Biochemist: How does a nanobody grip a site where greasy helical side chains lie among charged groups and loop backbone? The target is a C_GCAxxG_C_C family protein from an Oscillospiraceae bacterium.

Target sequence: MNRCEKAVKNHEKGYNCAQAVACVFADKLGYSDDELFRLTEAFGGGMGGTQGVCGAVSAMVVVVGGINSYGLDKLPETNKKVSYGFARDLMEKFQNRIGTILCSDIKSKKLCSCDRCIEEAVKILEEFIGEE

Starting nanobody: DVQLVESGGGLVQAGGSLGLSCAASGTISSLNLMGWYRQAPGKQREMVATSLVSGFTYYADSAKGRFTISRDNAKNTVYLQMNSLKPEDTAVYYCNYVDFSGRRSVDEYWGQGTQVTVSS

Structure prediction before any mutation:
């Protein structure tokens, strides 16, 4: 089962959009599914249910950071500007493909299903890591 | 281990162009960044541009619009095309390879550097 299929099935089981996207990249991050599930839980509903940034988009940002960070032990050396740039690029791709990064816009304009948002975020992340 | 071989430095007049290349060999990871940093005399080493193996790129503000990073993954080689060079681009340019395949750990490798001198 590919990442898109797994993410959508996990959403059917009760994962929110952020959990569904992030957990299918657990292997790339060196975290368990449960660790990412817990850490991403509050990104649902557009960050704490406020209808802000879509949980699928928030998960893309989490995964970019987890891949690109040099970690605490390298301080003061940091890769954060590169991480910001990559995250911005992926968010722009999502914006271009879905029409918005905001949960409020998705709902009010009925731009896509939650499953489509999940699938698109997973596809963009797979492009990012070169595993299309 | 990864070994990096840089080439392409030299002396150029302001407004000119240079191309740098850096070939990586050894144990090449499936997920890596390759890029270029530079260090001018008396200054800290600073990032110029970097490229993920998938082709996603990042440029420092000083490089945007003038420099282009590209990769040939079949040769494990990264290139930096530098156009509209200015005297302030004078520096030693270092190839950098970063291995992310270690899952929460990062291994960095550096080339020996190649001198770029831009005369006014």
């Amino acid at each position: 089962m590919n990442r898109c299929e797994k993410a959508v099935k996990n959403h059917e089981k009760g994962y929110n959009c952020a959990q569904a996207v992030a957990c299918v990249f657990a292997d790339k991050l060196g975290y368990s599914d449960d660790e990412l599930f817990r850490l991403t839980e509050a990104f649902g509903g557009g960050m704490g249910g406020t209808q802000g940034v879509c949980g699928a988009v928030s998960a893309m940002v989490v995964v970019v950071g987890g891949i690109n960070s040099y970690g605490l032990d390298k301080l003061p050396e940091t890769n954060k500007k590169v991480s910001y740039g990559f995250a911005r690029d992926l968010m722009e791709k999502f914006q271009n493909r879905i029409g918005t990064i905001l949960c409020s816009d998705i709902k009010s304009k009925k731009l896509c299903s939650c499953d489509r948002c999940i699938e698109e975020a997973v596809k963009i992340l797979e492009e990012f890591i070169g595993e299309e | 281990d990864v070994q990096l071989v840089e080439s392409g430095g030299g002396l150029v007049q302001a407004g000119g162009s240079l191309g740098l290349s850096c070939a990586a060999s050894g144990t090449i990871s499936s997920l890596n960044l390759m890029g270029w940093y530079r260090q001018a005399p008396g200054k800290q080493r600073e990032m110029v541009a970097t490229s993920l193996v998938s082709g996603f790129t990042y440029y420092a503000d000083s490089a945007k619009g003038r420099f282009t990073i590209s990769r040939d993954n079949a040769k494990n080689t990264v290139y930096l095309q530098m156009n509209s060079l200015k005297p302030e681009d004078t520096a030693v340019y270092y190839c950098n390879y970063v291995d992310f395949s270690g899952r929460r750990s990062v291994d960095e490798y550096w080339g020996q550097g190649t001198q770029v001198t831009v005369s006014s």

Structural biologist: It has to cover nonpolar surface without stranding polar groups away from water. Every structure and outcome here is computed, with no experimental check. Numbering runs sequentially along each chain, not by an antibody scheme. Substitutions are always in the binder, and each variant is compared with the reference, the best design so far.

Biochemist: What comes of Val106 to Ile with Glu108 to Trp, in CDR3?

Structural biologist: The pair is predicted to be tolerated, without gain, so the reference stays. Ile106 keeps target Tyr70 and reaches target Lys74. Trp108 trades a salt bridge to Lys74 for packing against both residues and target Glu77, formerly a nearby like charge. Gains and losses may cancel.

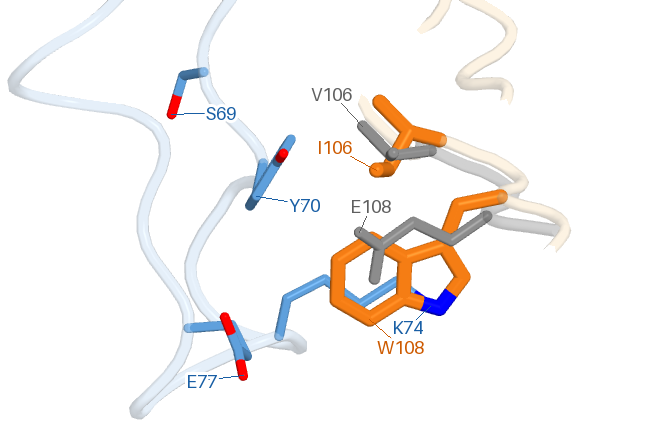
Val106 to Ile and Glu108 to Trp, with old side chains gray, new ones orange, and target residues including Tyr70, Lys74 and Glu77 blue. Only one of the repeated predictions is pictured each time, with dashes for its possible hydrogen bonds; the text goes by what most predictions agree on, which may be fewer bonds.

Biochemist: And Arg103 to Asn with Arg104 to Trp, in the same loop?

Structural biologist: The modelled interaction gets far weaker. The arginines hydrogen-bond to the target backbone at Asp27 and Gly30, respectively, and Arg104 also lies against target Tyr31. The variant cannot be placed reliably, so losing those bonds is only a possible cause.

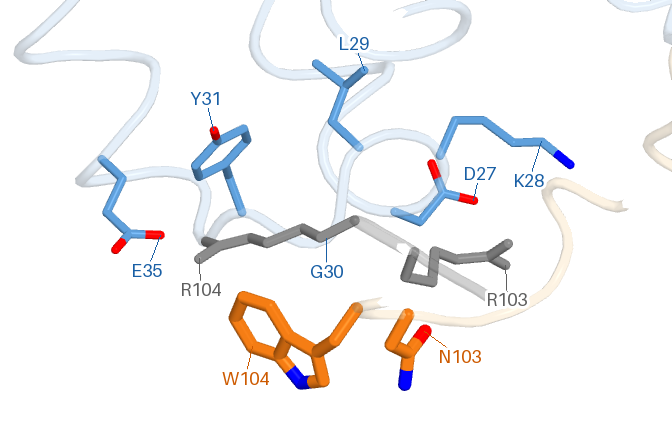
Arg103 to Asn and Arg104 to Trp, overlaid on the reference pose near target Asp27, Gly30 and Tyr31.

Biochemist: What about Phe56 to Val with Tyr58 to Asp, in CDR2?

Structural biologist: That is predicted to be very damaging. In the reference, Phe56 nestles among target Phe86, Leu90, Lys93 and Phe128, while Tyr58 covers target Lys81 and Val82. No dependable pose emerges, perhaps because two smaller side chains cannot cover that surface.

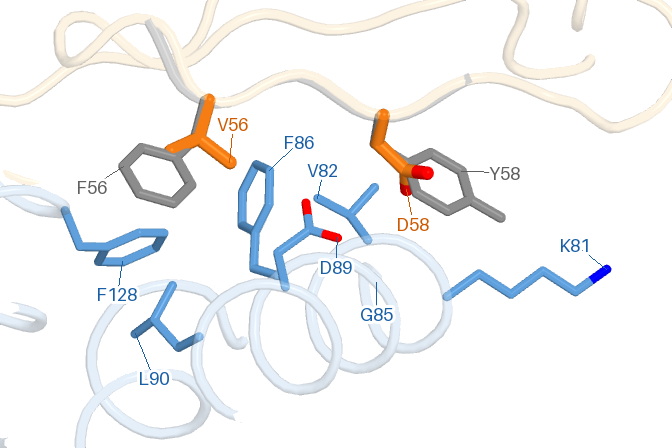
Phe56 to Val and Tyr58 to Asp, overlaid on the reference pose near target Val82, Phe86 and Phe128.

Biochemist: How does Val98 to Ile with Arg104 to Lys fare in CDR3?

Structural biologist: The modelled interaction gets weaker. Ile98 meets target Tyr70 just as valine does. Lys104 keeps the charge but only grazes target Gly30, losing the backbone hydrogen bond and the contact with target Tyr31. That suggests position 104, though neither substitution is isolated.

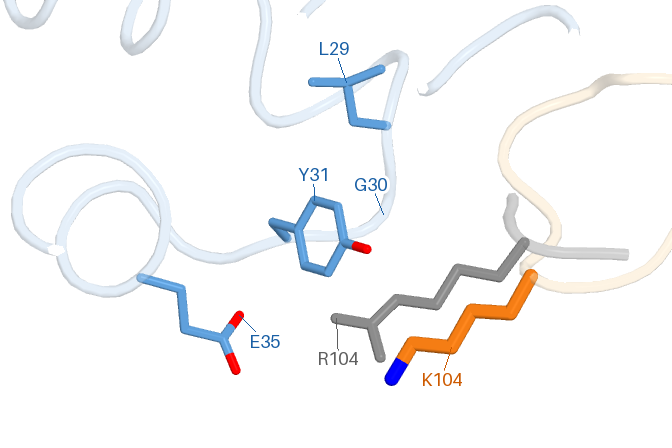
Arg104 to Lys beside target Gly30 and Tyr31.

Biochemist: Back in CDR2, Phe56 to Leu with Tyr58 to Arg?

Structural biologist: Severe damage is predicted, and the binding arrangement becomes uncertain. Leucine remains hydrophobic but lacks a flat face for the target's phenylalanines, and arginine could bring positive charge near target Lys81. Either might contribute.

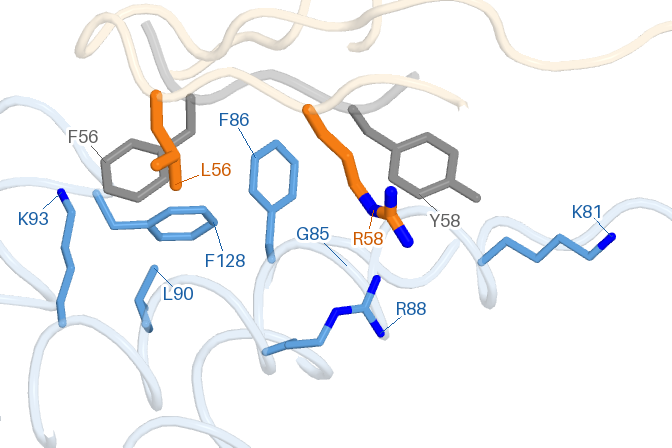
Phe56 to Leu and Tyr58 to Arg near target Lys81, Phe86 and Phe128.

Biochemist: And Tyr58 to Lys with Val106 to Met?

Structural biologist: The modelled interaction is again much weaker, with no trustworthy pose. Binder Phe56 is intact, so it evidently cannot hold the interface alone. Lysine may suit target Lys81 and Val82 less than a ring does, or methionine may disturb valine's contact with target Tyr70.

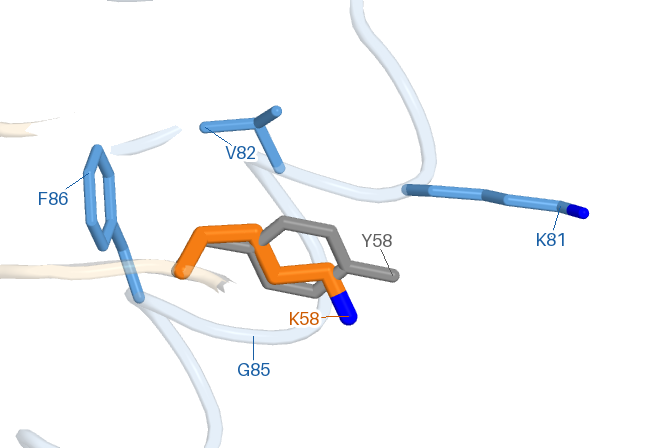
Tyr58 to Lys, overlaid on the reference pose beside target Lys81 and Val82.

Biochemist: What of Leu33 to Asp in CDR1, with Tyr58 to Trp?

Structural biologist: This is predicted to be highly damaging and leaves the placement unresolved. Leu33 rests on target Phe86, where a carboxylate would probably pay to shed its water. Tryptophan keeps position 58 aromatic but may be too bulky.

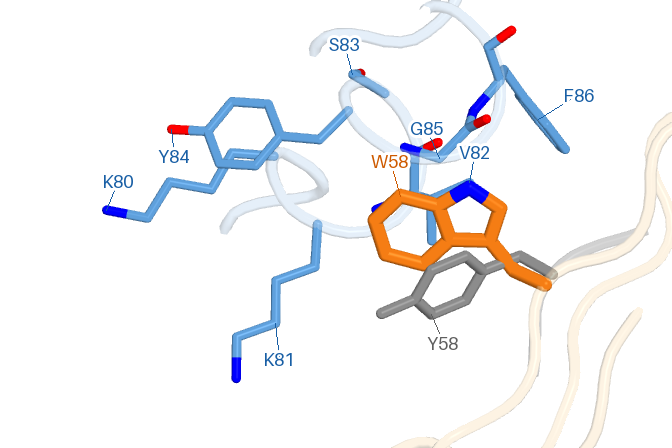
Tyr58 to Trp, overlaid on the reference pose near target Lys81, Val82 and Gly85.

Biochemist: Phe56 to Arg, together with Phe100 to Arg in CDR3?

Structural biologist: The modelled interaction weakens sharply. Phe100 normally lies against target Ile67, Asn68 and Tyr70, so two separate patches exchange a ring for a charge. Both probably prefer the ring, but the new contacts are too uncertain to read.

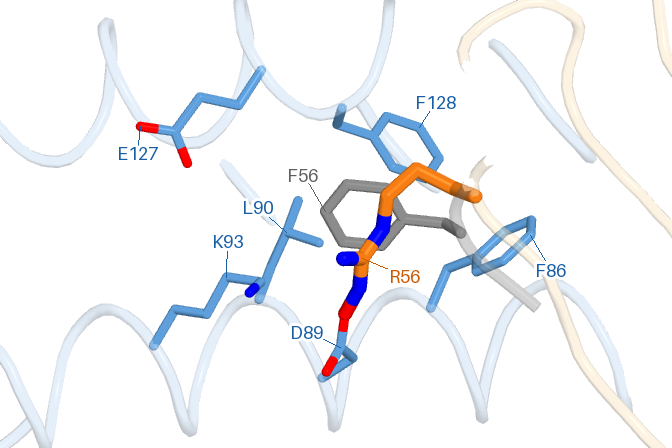
Phe56 to Arg among target Phe86, Asp89, Lys93 and Phe128.

Biochemist: What about Leu52 to Met in CDR2, with Arg103 to Pro?

Structural biologist: The pair is predicted to be advantageous, and this variant becomes the reference. Leucine reaches only target Phe128, whereas the longer, flexible methionine also reaches target Phe86. Pro103 gives up arginine's hydrogen bond to target Asp27 but stays against target Gly30. Fuller packing, a stiffer CDR3 or both could explain the gain.

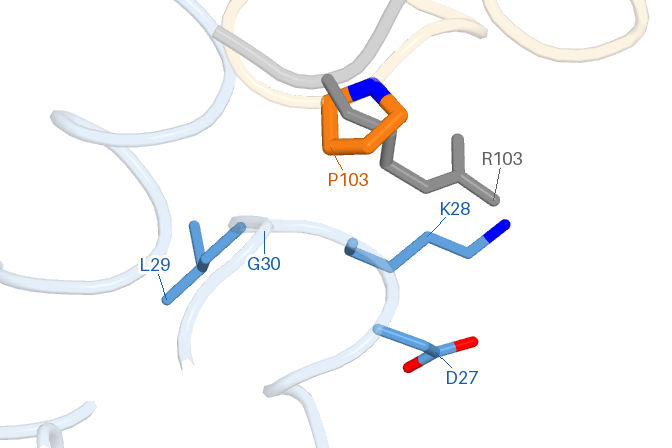
Arg103 to Pro beside target Asp27 and Gly30.

Biochemist: And Ser29 to Gly in CDR1, with Asp107 to Tyr in CDR3?

Structural biologist: The modelled interaction gets stronger, so both join Met52 and Pro103 in the reference. Neither position touches the target steadily before or after, and the contacts do not explain the result.

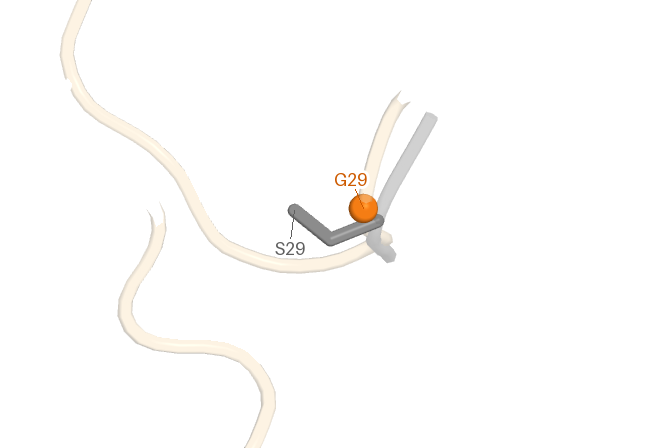
Ser29 to Gly, with no target residue near enough to draw.

Biochemist: How about Leu31 to Ser with Leu33 to His, both in CDR1?

Structural biologist: They are predicted to be strongly damaging. The leucines cover target Ile67, Ile129 and Phe86. Ser31 instead hydrogen-bonds to target Lys28 and Glu131, and His33 to the backbone of target Ile67. Other contacts shift too, with binder Phe56, Tyr58 and Phe100 each losing a partner. The new hydrogen bonds apparently cannot repay the lost nonpolar packing.

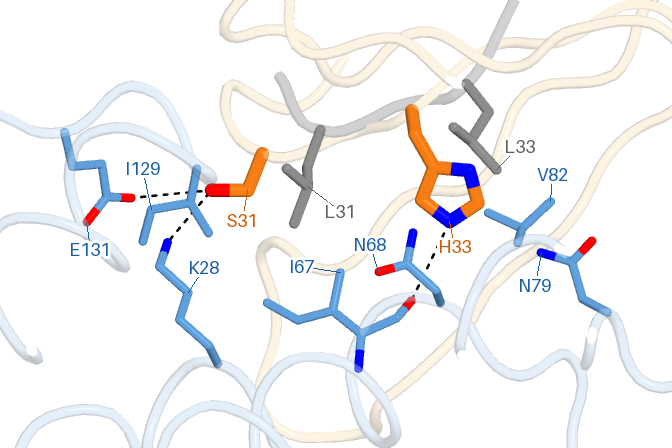
Leu31 to Ser and Leu33 to His near target Lys28, Ile67, Ile129 and Glu131.

Biochemist: Met52 to Val with Glu108 to Lys?

Structural biologist: The modelled interaction gets weaker. The short valine retains target Phe128 but loses target Phe86, consistent with reach mattering here. Glu108 only brushes the target in this reference, while Lys108 packs against target Tyr70 and forms a salt bridge with target Glu77. That seems insufficient compensation, especially as binder Val98 loses its hold on the same tyrosine.

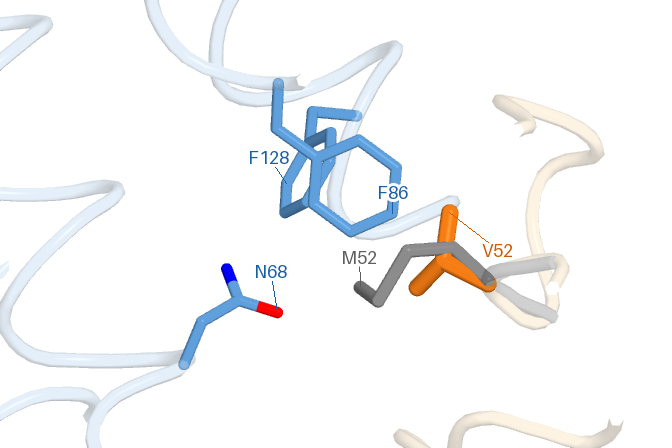
Met52 to Val beside target Phe86 and Phe128.

Biochemist: What happens with Phe56 to Gly and Val98 to Ile?

Structural biologist: Heavy damage is predicted. Phe56 now contacts target Asp89 and Glu127 as well as Phe86, Leu90, Lys93 and Phe128, and glycine keeps only a faint touch on Phe86. Ile98 still meets target Tyr70, making the missing ring the likelier cause.

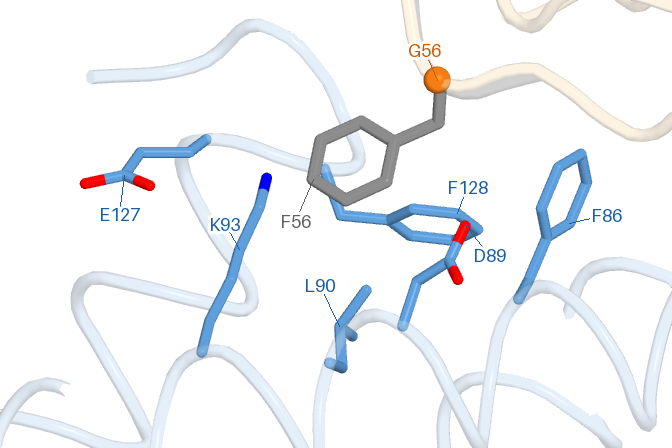
Phe56 to Gly among target Phe86, Leu90, Lys93 and Phe128.

Biochemist: And Phe56 to Ile with Arg104 to Lys?

Structural biologist: The modelled interaction becomes far weaker. This time Lys104 preserves the backbone bond to target Gly30 and the contact with target Tyr31. Ile56 reaches only target Phe86 and Phe128, which suggests that hydrophobicity without the ring's breadth is not enough.

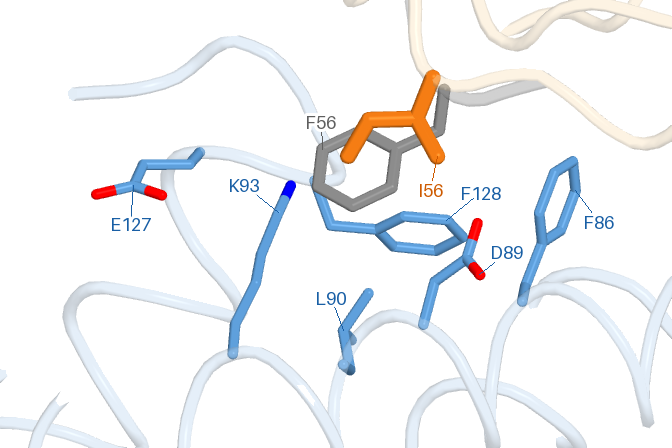
Phe56 to Ile near target Phe86, Leu90 and Phe128.

Biochemist: Tyr58 to Asp with Pro103 to His?

Structural biologist: That combination is predicted to be very damaging. Asp58 touches target Phe86 instead of Lys81 and Val82. His103 keeps target Gly30 and adds hydrogen bonds to the target backbone at Asp27 and Lys28. Losing tyrosine's packing, or possibly proline's rigidity, appears to outweigh them.

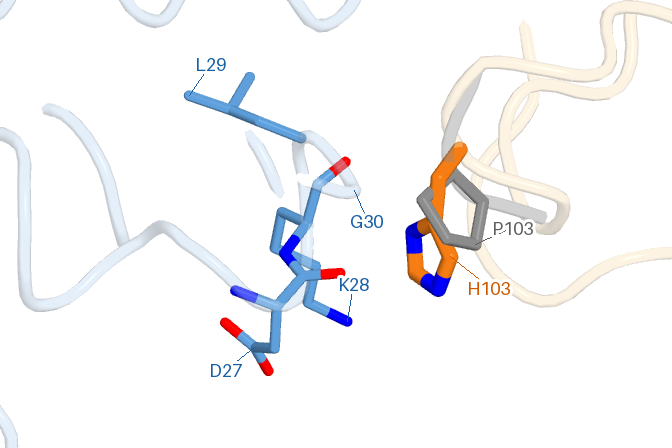
Pro103 to His beside target Asp27, Lys28 and Gly30.

Biochemist: What about Ser54 to Arg in CDR2, with Asn96 to Asp in CDR3?

Structural biologist: The modelled interaction weakens greatly. Ser54 fits against target Phe128 and hydrogen-bonds to its backbone. Arginine abandons this for target Gly130 and a salt bridge with target Glu132. Asp96 loses asparagine's marginal contact with target Tyr70. The lost backbone bond may be responsible, though the new charge at 96 could also cost something.

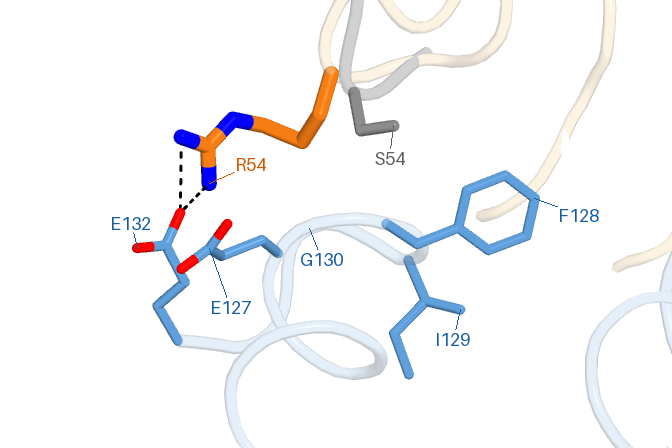
Ser54 to Arg near target Phe128, Gly130 and Glu132.

Biochemist: Which design comes out best overall?

Structural biologist: The one carrying Ser29 to Gly, Leu52 to Met, Arg103 to Pro and Asp107 to Tyr. Its modelled interaction is far stronger than the starting nanobody's, and its interface is predicted with confidence.

Final sequence: DVQLVESGGGLVQAGGSLGLSCAASGTIGSLNLMGWYRQAPGKQREMVATSMVSGFTYYADSAKGRFTISRDNAKNTVYLQMNSLKPEDTAVYYCNYVDFSGPRSVYEYWGQGTQVTVSS

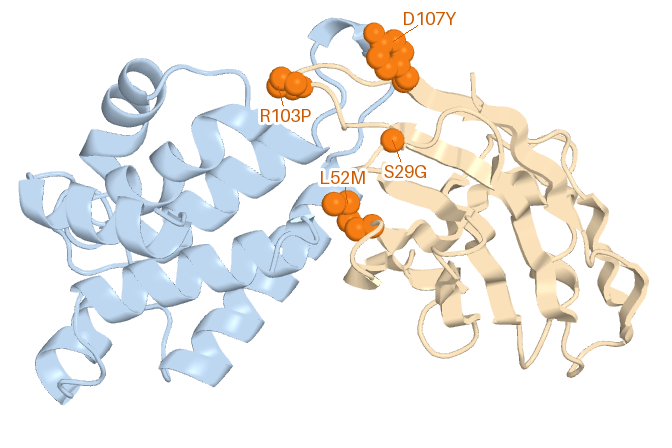
The final complex, with the target pale blue, the binder pale orange and side chains that differ from the start as orange spheres.

Biochemist: So what does this target want from a binder?

Structural biologist: The predictions favor nonpolar cover over target Phe86 and Phe128, supplied by the binder's broad Phe56 ring, long Met52 and aliphatic Leu33. Around that core, they favor Leu31 against target Ile67 and Ile129, and Tyr58 over target Lys81 and Val82. Binder Val98, Phe100 and Val106 gather around target Tyr70, while the small Ser54 and long Arg104 supply hydrogen bonds to the target backbone. Binder Gly29, Pro103 and Tyr107 are worth keeping, though paired substitutions leave individual credit uncertain.

The predictions disfavor variants that shrink or charge the contacting rings, replace Tyr58 even with tryptophan, or make the CDR1 leucines polar. Added salt bridges and hydrogen bonds do not rescue the variants that give up this packing.